# Substitutions in a minibinder against a Spirochaetales DUF4404 protein

The binder covered a largely helical surface of a DUF4404 family protein from a Spirochaetales bacterium, where hydrophobic side chains lay among polar and charged ones. The binder itself had 69 residues, forming two helices joined by a loop.

Target sequence: MIQNSLIQNTIHDLEAKIQTSENLSVAQRADLLILVKSLSSEVEQLAVTHQEDAGSIADFAQVTTKQVLRTQQNPALLKASVNALETSVEKFEASHPSLTQAVNTFCNYLSGMGI

Starting binder: DRERERIKELKERLRRLIREFRRYFRRYKRVKRRARKGPTPSDVEELIRLMIIMQIILLEILKVVIEIL

Modelled complex:
Amino acid sequence: MIQNSLIQNTIHDLEAKIQTSENLSVAQRADLLILVKSLSSEVEQLAVTHQEDAGSIADFAQVTTKQVLRTQQNPALLKASVNALETSVEKFEASHPSLTQAVNTFCNYLSGMGI
Amino acid sequence: DRERERIKELKERLRRLIREFRRYFRRYKRVKRRARKGPTPSDVEELIRLMIIMQIILLEILKVVIEIL
């Protein structure tokens, strides 16, 4: 959550720099603006989607860790906790593929620019 | 010449940061695949930690690119 705000602000600063920089060709500026806007969109969606999911995953991880450390005194609760953890991992996986892909595409473009 | 050398150092730092991001991304994908087969609390904690690390590295990448441009 705090990291997403910092990233969003930095993306906006980068966007402004791309628009004003004299070191970019016309094609590089256009390509970078597209990639940065895509990255900004994914970071924004991450902040919206994952305030609930990230909090839930962290809460379930805490609860599940405590249940695993406690022995077998409540097998039904342990089973329910493991099932919730599996569901949280699935939601986490579904929610993050676009951001990491956008970052990888951005990094690939930077490498190709010879920067 | 000092400006040229500074930009060269920034580009080298950027390349290292990109390599670090890709290394953690590969580890993230590996843990994610393992967790799908039978997630443990340790797997979930590792996924959360890896996401935080990748976000920190992304922030540094963005900052360095701003300085180069």
């Amino acid at each position: 959550m705090i990291q997403n705000s910092l990233i969003q602000n930095t993306i906006h600063d980068l966007e402004a720099k791309i628009q004003t920089s004299e070191n970019l060709s016309v094609a590089q500026r256009a390509d970078l603006l597209i990639l940065v806007k895509s990255l900004s969109s994914e970071v924004e969606q991450l902040a919206v989607t994952h305030q609930e999911d990230a909090g839930s995953i962290a809460d379930f991880a805490q609860v599940t860790t405590k249940q695993v450390l406690r022995t077998q005194q409540n097998p039904a609760l342990l089973k329910a906790s493991v099932n919730a953890l599996e569901t949280s991992v699935e939601k986490f996986e579904a929610s993050h593929p676009s951001l990491t892909q956008a970052v990888n595409t951005f990094c690939n473009y930077l490498s190709g620019m010879g920067i | 010449d000092r400006e040229r050398e500074r930009i060269k150092e920034l580009k080298e730092r950027l390349r290292r940061l990109i390599r670090e991001f890709r290394r953690y991304f590969r580890r993230y994908k590996r843990v994610k695949r393992r967790a799908r087969k039978g997630p443990t609390p340790s797997d979930v904690e590792e996924l959360i930690r890896l996401m935080i690390i990748m976000q920190i590295i992304l922030l540094e990448i963005l900052k360095v690119v701003i300085e180069i441009l």

All complexes were modeled, so structures and binding outcomes alike are predictions, not measurements. Each step altered the incumbent, the best design up to that point, and was compared with it.

## Step 1: L to W at positions 14 and 69

The binder's L14, in helix 1, lay against target I115. Its terminal L69 touched target K17, I18 and L24 and made backbone hydrogen bonds to S21 and N23.

When both substitutions were modeled, the complex was destabilized. No reliable pose emerged, perhaps because tryptophan was too bulky at one or both sites.

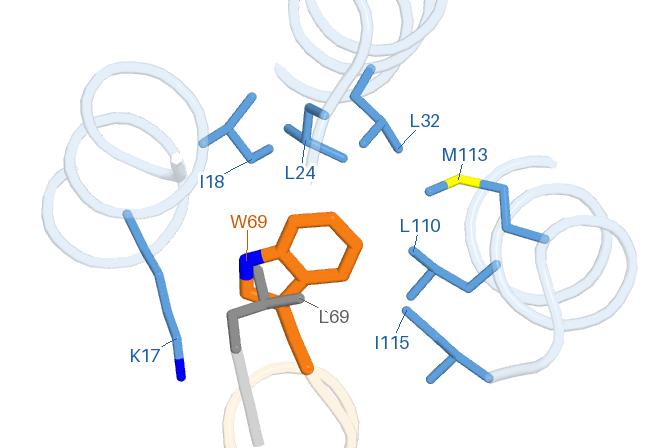
L to W at position 69 near target K17, I18 and L24, with the old side chain gray, the new one orange and target residues blue. Dashes in these pictures mark polar contacts in a single prediction; the description keeps to bonds found in a majority of the models.

## Step 2: F to Y at positions 21 and 25

In helix 1, F21 rested on target V103 and F25 on target T100.

The pair was predicted to enhance affinity and became the incumbent. Both tyrosines kept those contacts, and binder P39 gained target L85. The added hydroxyls plausibly suited this partly polar patch.

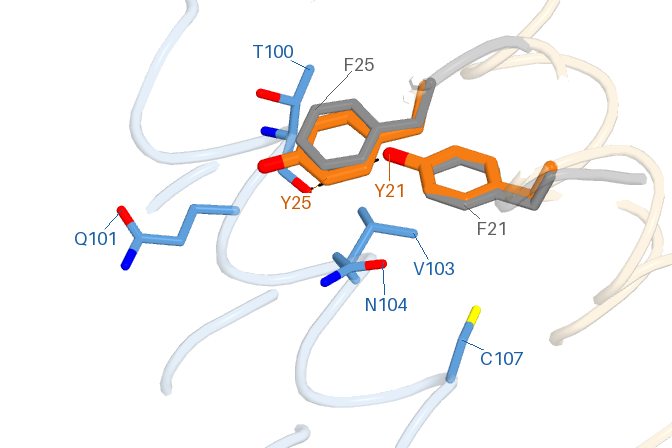
F to Y at positions 21 and 25, with target T100, Q101, V103 and N104.

## Step 3: L to F at position 14, L to W at position 59

Binder L14 touched target I115, while L59, in helix 2, met target L6, I7 and T10.

The modeled association was far weaker than the incumbent's, with no dependable pose. Aromatic rings may have crowded one or both leucine sites.

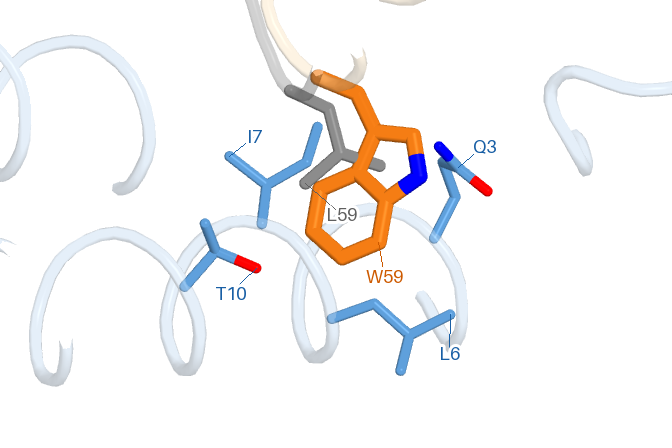
L to W at position 59, with target Q3, L6, I7 and T10.

## Step 4: R to Q at position 15, I to F at 18, K to A at 32, E to Q at 45

Binder I18 sat on target C107 and K32 on target E93. R15 only grazed target I115, and E45 target A61 and T65.

Relative to the incumbent, the variant was a poorer predicted binder. Its placement was uncertain, and no single substitution could be blamed.

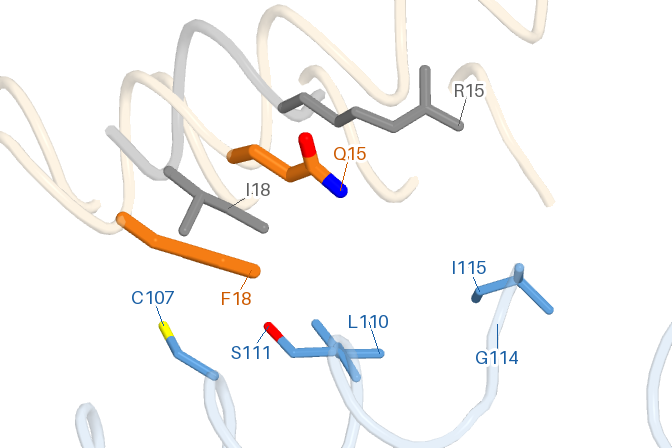
I to F at position 18 and R to Q at 15, with target C107, L110 and I115.

## Step 5: R to Q at position 22, K to R at 32, I to D at 52, Q to E at 55

Binder R22 hydrogen-bonded to target N108. K32, I52 and Q55 touched target E93, M1 and I7, respectively.

The binder ended up with better predicted binding, and all four substitutions were carried forward. Q22 hydrogen-bonded to both target N104 and N108, R32 and E55 kept their predecessors' partners, and D52 had no lasting contact. Pairing an amide with two asparagines may have helped, though it was not tested alone.

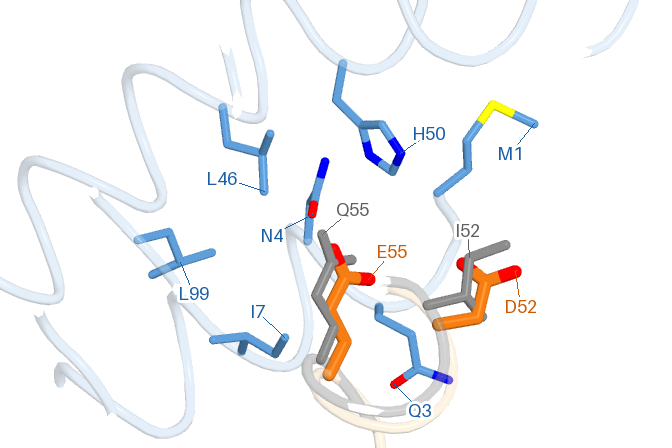
Q to E at position 55 and I to D at 52, with target M1, N4, I7 and H50.

## Step 6: I to L at position 18, K to R at 63

Binder I18 lay against target C107 and L110, whereas K63 just brushed target T10.

Predicted recognition of the target deteriorated sharply. R63 stayed marginal, but L18 moved to target V103, and distant L69 lost its backbone bonds to target S21 and N23. The altered branching at 18 may have shifted the whole binder.

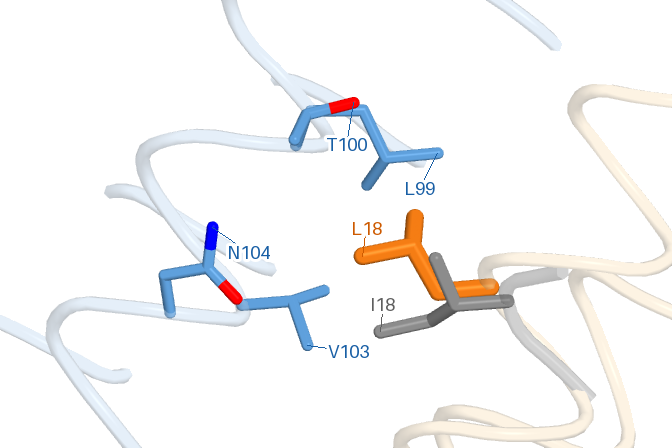
I to L at position 18, with the old binder overlaid on the new pose, near target T100, V103 and N104.

## Step 7: R to N at position 32, L to Q at 62

Binder R32 touched target E93, and L62 nestled among target T10, I11 and F106.

The modeled complex was strongly destabilized and had no credible pose. An amide probably suited the hydrophobic site at 62 poorly, although the lost charge at 32 could also have mattered.

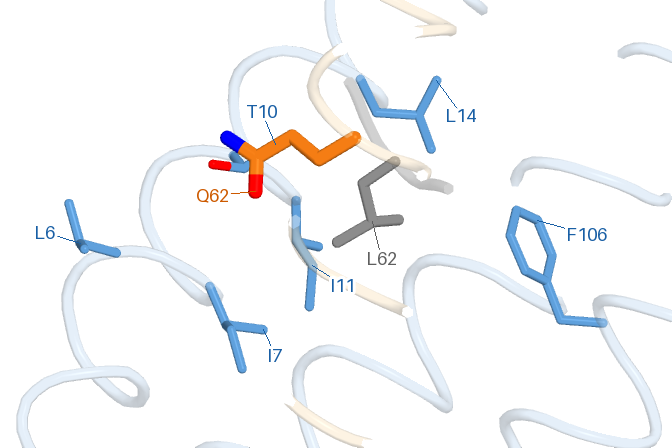
L to Q at position 62, overlaid on the earlier pose, with target T10, I11 and F106.

## Step 8: Y to D at position 21, K to Q at 63

Binder Y21 covered target V103 and hydrogen-bonded to the backbone of T100. K63 scarcely reached target T10.

The pair was predicted to reduce affinity greatly, and no pose was trustworthy. Replacing a ring with a short acid beside a valine seemed the likelier cause.

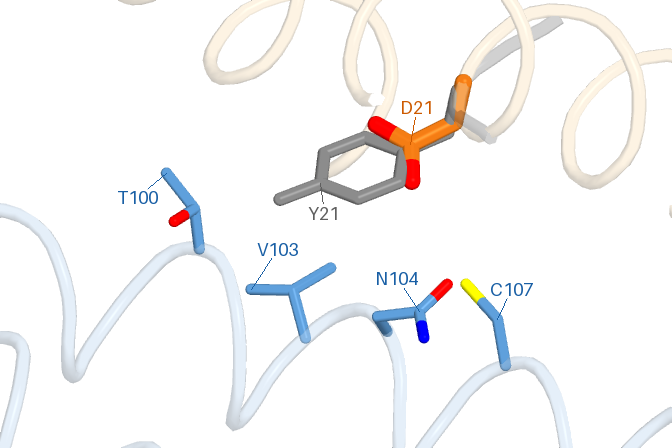
Y to D at position 21, overlaid on the earlier pose, with target T100, V103 and C107.

## Step 9: R to V at position 15, L to N at 59

Binder R15 skimmed target I115, while L59 rested on target L6, I7 and T10.

Computed binding was far weaker than in the incumbent. No convincing pose formed, possibly because asparagine was too short and polar for that greasy patch.

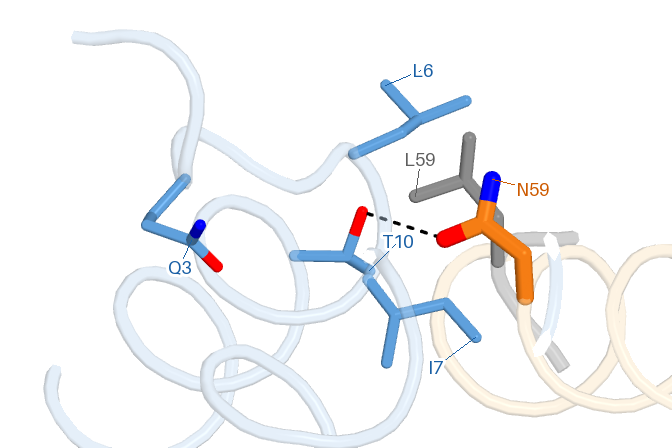
L to N at position 59, with target L6, I7 and T10.

## Step 10: R to E at position 32, R to S at 36, L to M at 59, I to V at 66

Both binder arginines touched target E93, R36 through a salt bridge. L59 met target L6, I7 and T10, and I66 target D13 and L14.

These substitutions made a poorer predicted binder than the incumbent. M59 and V66 kept the old contacts, with V66 adding target K17. S36, however, lost its hold and E32 put a negative charge beside target E93, so repulsion was a plausible cause.

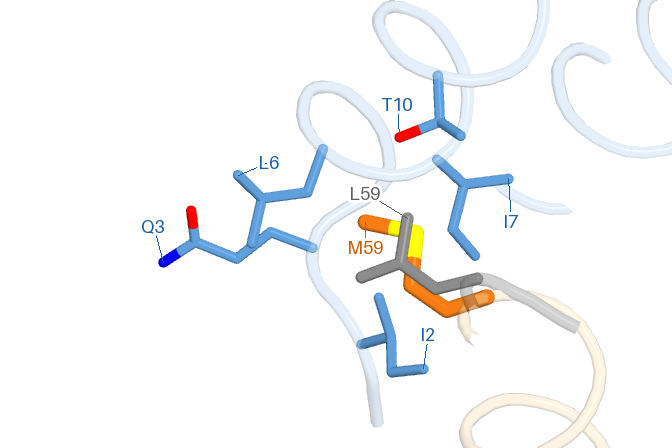
L to M at position 59, with target L6, I7 and T10.

## Step 11: V to A at position 44

Binder V44, early in helix 2, touched target L85.

With alanine, the design was expected to bind far better, and it became the incumbent. A44 still touched target L85, while E45 gained target A61 and I48 gained target A54. R36 drew away from target E93. The smaller side chain probably let helix 2 settle closer.

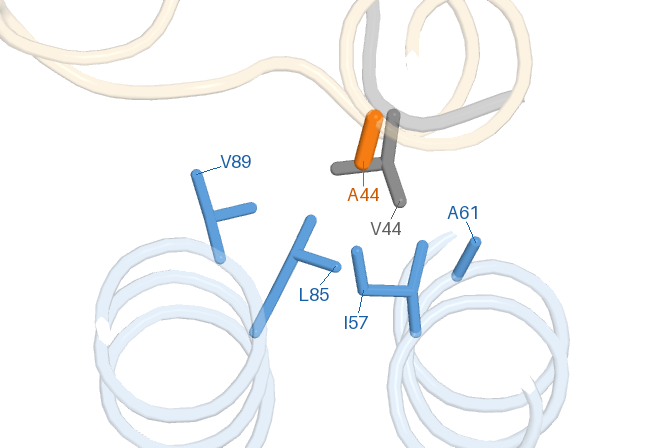
V to A at position 44, with target I57, A61, L85 and V89.

## Step 12: Y to W at position 28, E to D at 55

Binder Y28 hydrogen-bonded to target E93 and lay on T100. E55 touched target I7.

Modeled recognition deteriorated greatly. D55 kept its contact, but W28 had no stable partner, and Y21 lost its bond to the target T100 backbone. Tryptophan apparently could not replace the tyrosine's ring and hydroxyl, though D55 may have contributed.

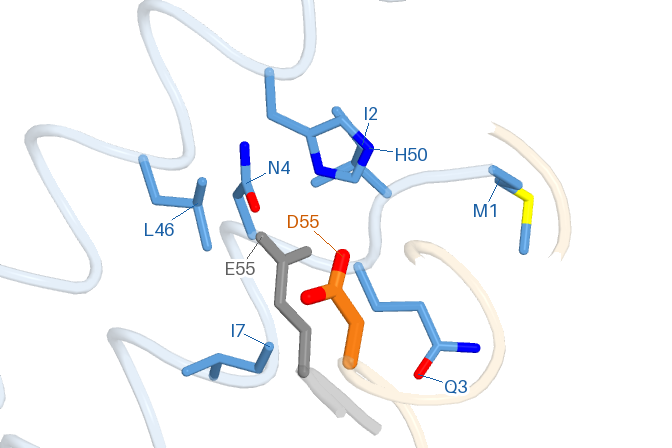
E to D at position 55, with target N4, I7 and H50.

## Step 13: L to Q at position 14

Binder L14 still rested on target I115.

When glutamine was modeled, the complex was severely destabilized and no reliable pose remained. Together with the aromatic variants, this suggested a need for a medium-sized aliphatic side chain.

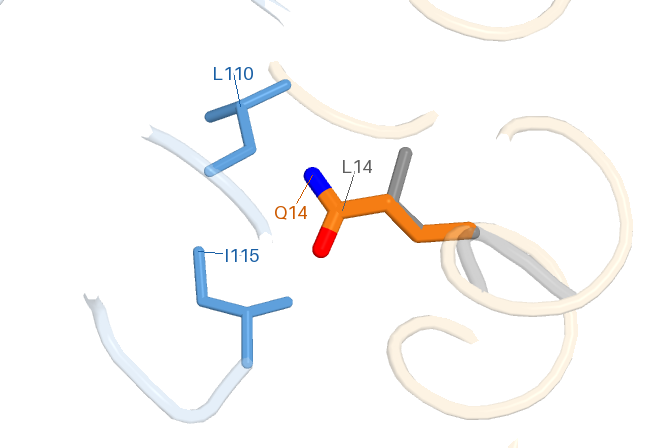
L to Q at position 14, overlaid on the earlier pose, with target L110 and I115.

## Step 14: P to S at position 41

Binder P41, at the start of helix 2, touched target A61, T64 and L85.

Serine was predicted to reduce affinity greatly. It kept target A61 and hydrogen-bonded to T65, but lost T64 and L85, and A44 also left target L85. The new bond evidently did not make up for proline's compact fit.

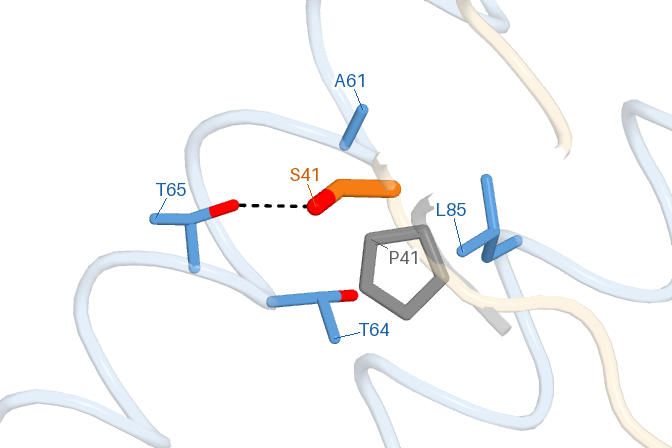
P to S at position 41, with target A61, T64, T65 and L85.

## Step 15: P to W at position 41, A to T at 44, M to K at 51, I to L at 68

Binder P41 and A44 shared target L85, with P41 also on A61 and T64. M51 met target F92, H96 and T100, and I68 grazed target N23 and I115.

The predicted association was much weaker than the incumbent's. W41 retained only target A61, T44 shifted to I57, K51 lost T100, and L68 stayed peripheral. Added bulk at 41 and 44 may have unseated this end of the helix.

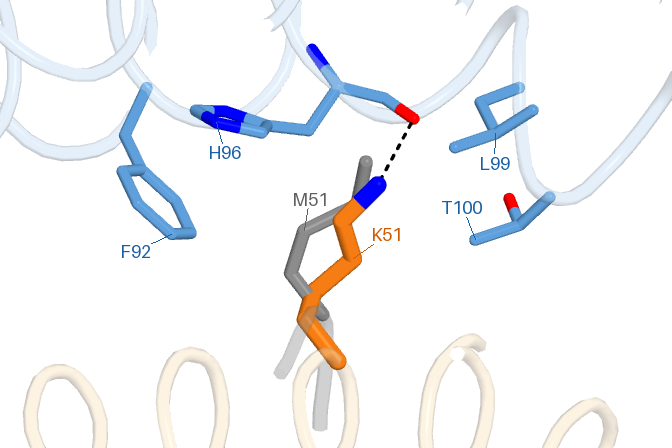
M to K at position 51, with target F92, H96 and T100.

## Step 16: Q to R at position 22, Y to D at 25, K to N at 29, M to S at 51

Binder Q22 hydrogen-bonded to target N104 and N108, and Y25 covered target T100, Q101 and N104. M51 touched target F92, H96 and T100, while K29 had no regular partner.

The variant was a roughly equivalent predicted binder, and the incumbent stayed. R22 kept both bonds, D25 kept target T100 and hydrogen-bonded to H96, S51 retained only F92, and N29 remained free. Binder Y28 and M54 gained target H96, perhaps offsetting losses that included L14's contact with target I115.

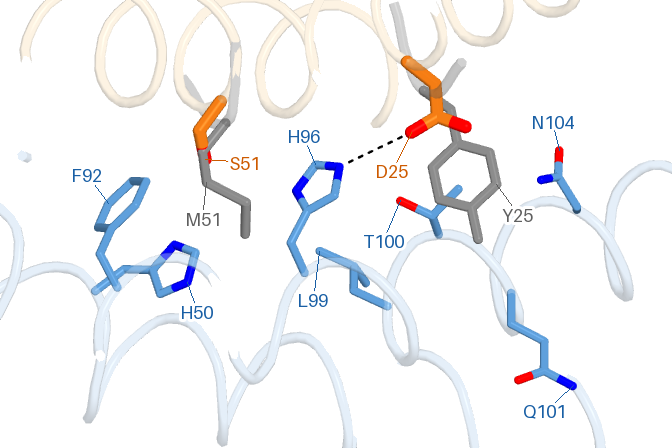
Y to D at position 25 and M to S at 51, with target F92, H96 and T100.

## Step 17: R to Q at position 36, T to D at 40, I to V at 56, L to M at 69

Binder R36, T40 and I56 only brushed target E93, L85 and Q3, respectively. L69 touched target K17, I18 and L24, with backbone bonds to S21 and N23.

The binder ended up with far worse predicted binding. Q36 and D40 stayed marginal and V56 reached target I2, but M69 lost target K17 and both backbone bonds. A loosened terminus may explain the decline.

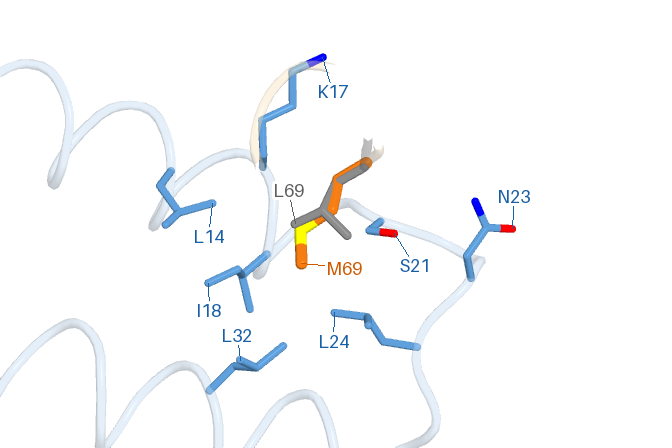
L to M at position 69, with target K17, I18, S21, N23 and L24.

## What the target wants from a binder

The best design combined steps 2, 5 and 11. It had a confidently modeled interface and was predicted to bind far better than the start.

Final binder: DRERERIKELKERLRRLIREYQRYYRRYKRVRRRARKGPTPSDAEELIRLMDIMEIILLEILKVVIEIL

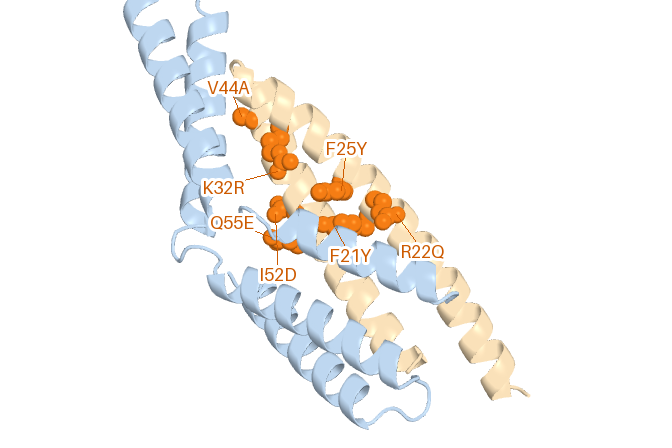
The final complex, with the target pale blue, the binder pale orange and side chains differing from the start as orange spheres.

The predictions favored aliphatic binder residues along the target's hydrophobic stretches: L14 on I115, I18 on C107 and L110, L59 on I7, L62 on I11 and F106, and L69 on I18 and L24. Near target L85, they favored compact P41 and small A44.

On the more polar patch, they favored binder tyrosines at 21 and 28, a hydrogen-bond donor at 22 for target N104 and N108, and a positive residue at 32 facing target E93. Binder positions 25 and 51 appeared more tolerant, at least when changed together.

The models argued against aromatic or polar replacements at the leucine sites, bulk at 44 and negative charge beside target E93. Only the preferences at 14, 41 and 44 were tested by single substitutions, and the rest were inferred from combined changes.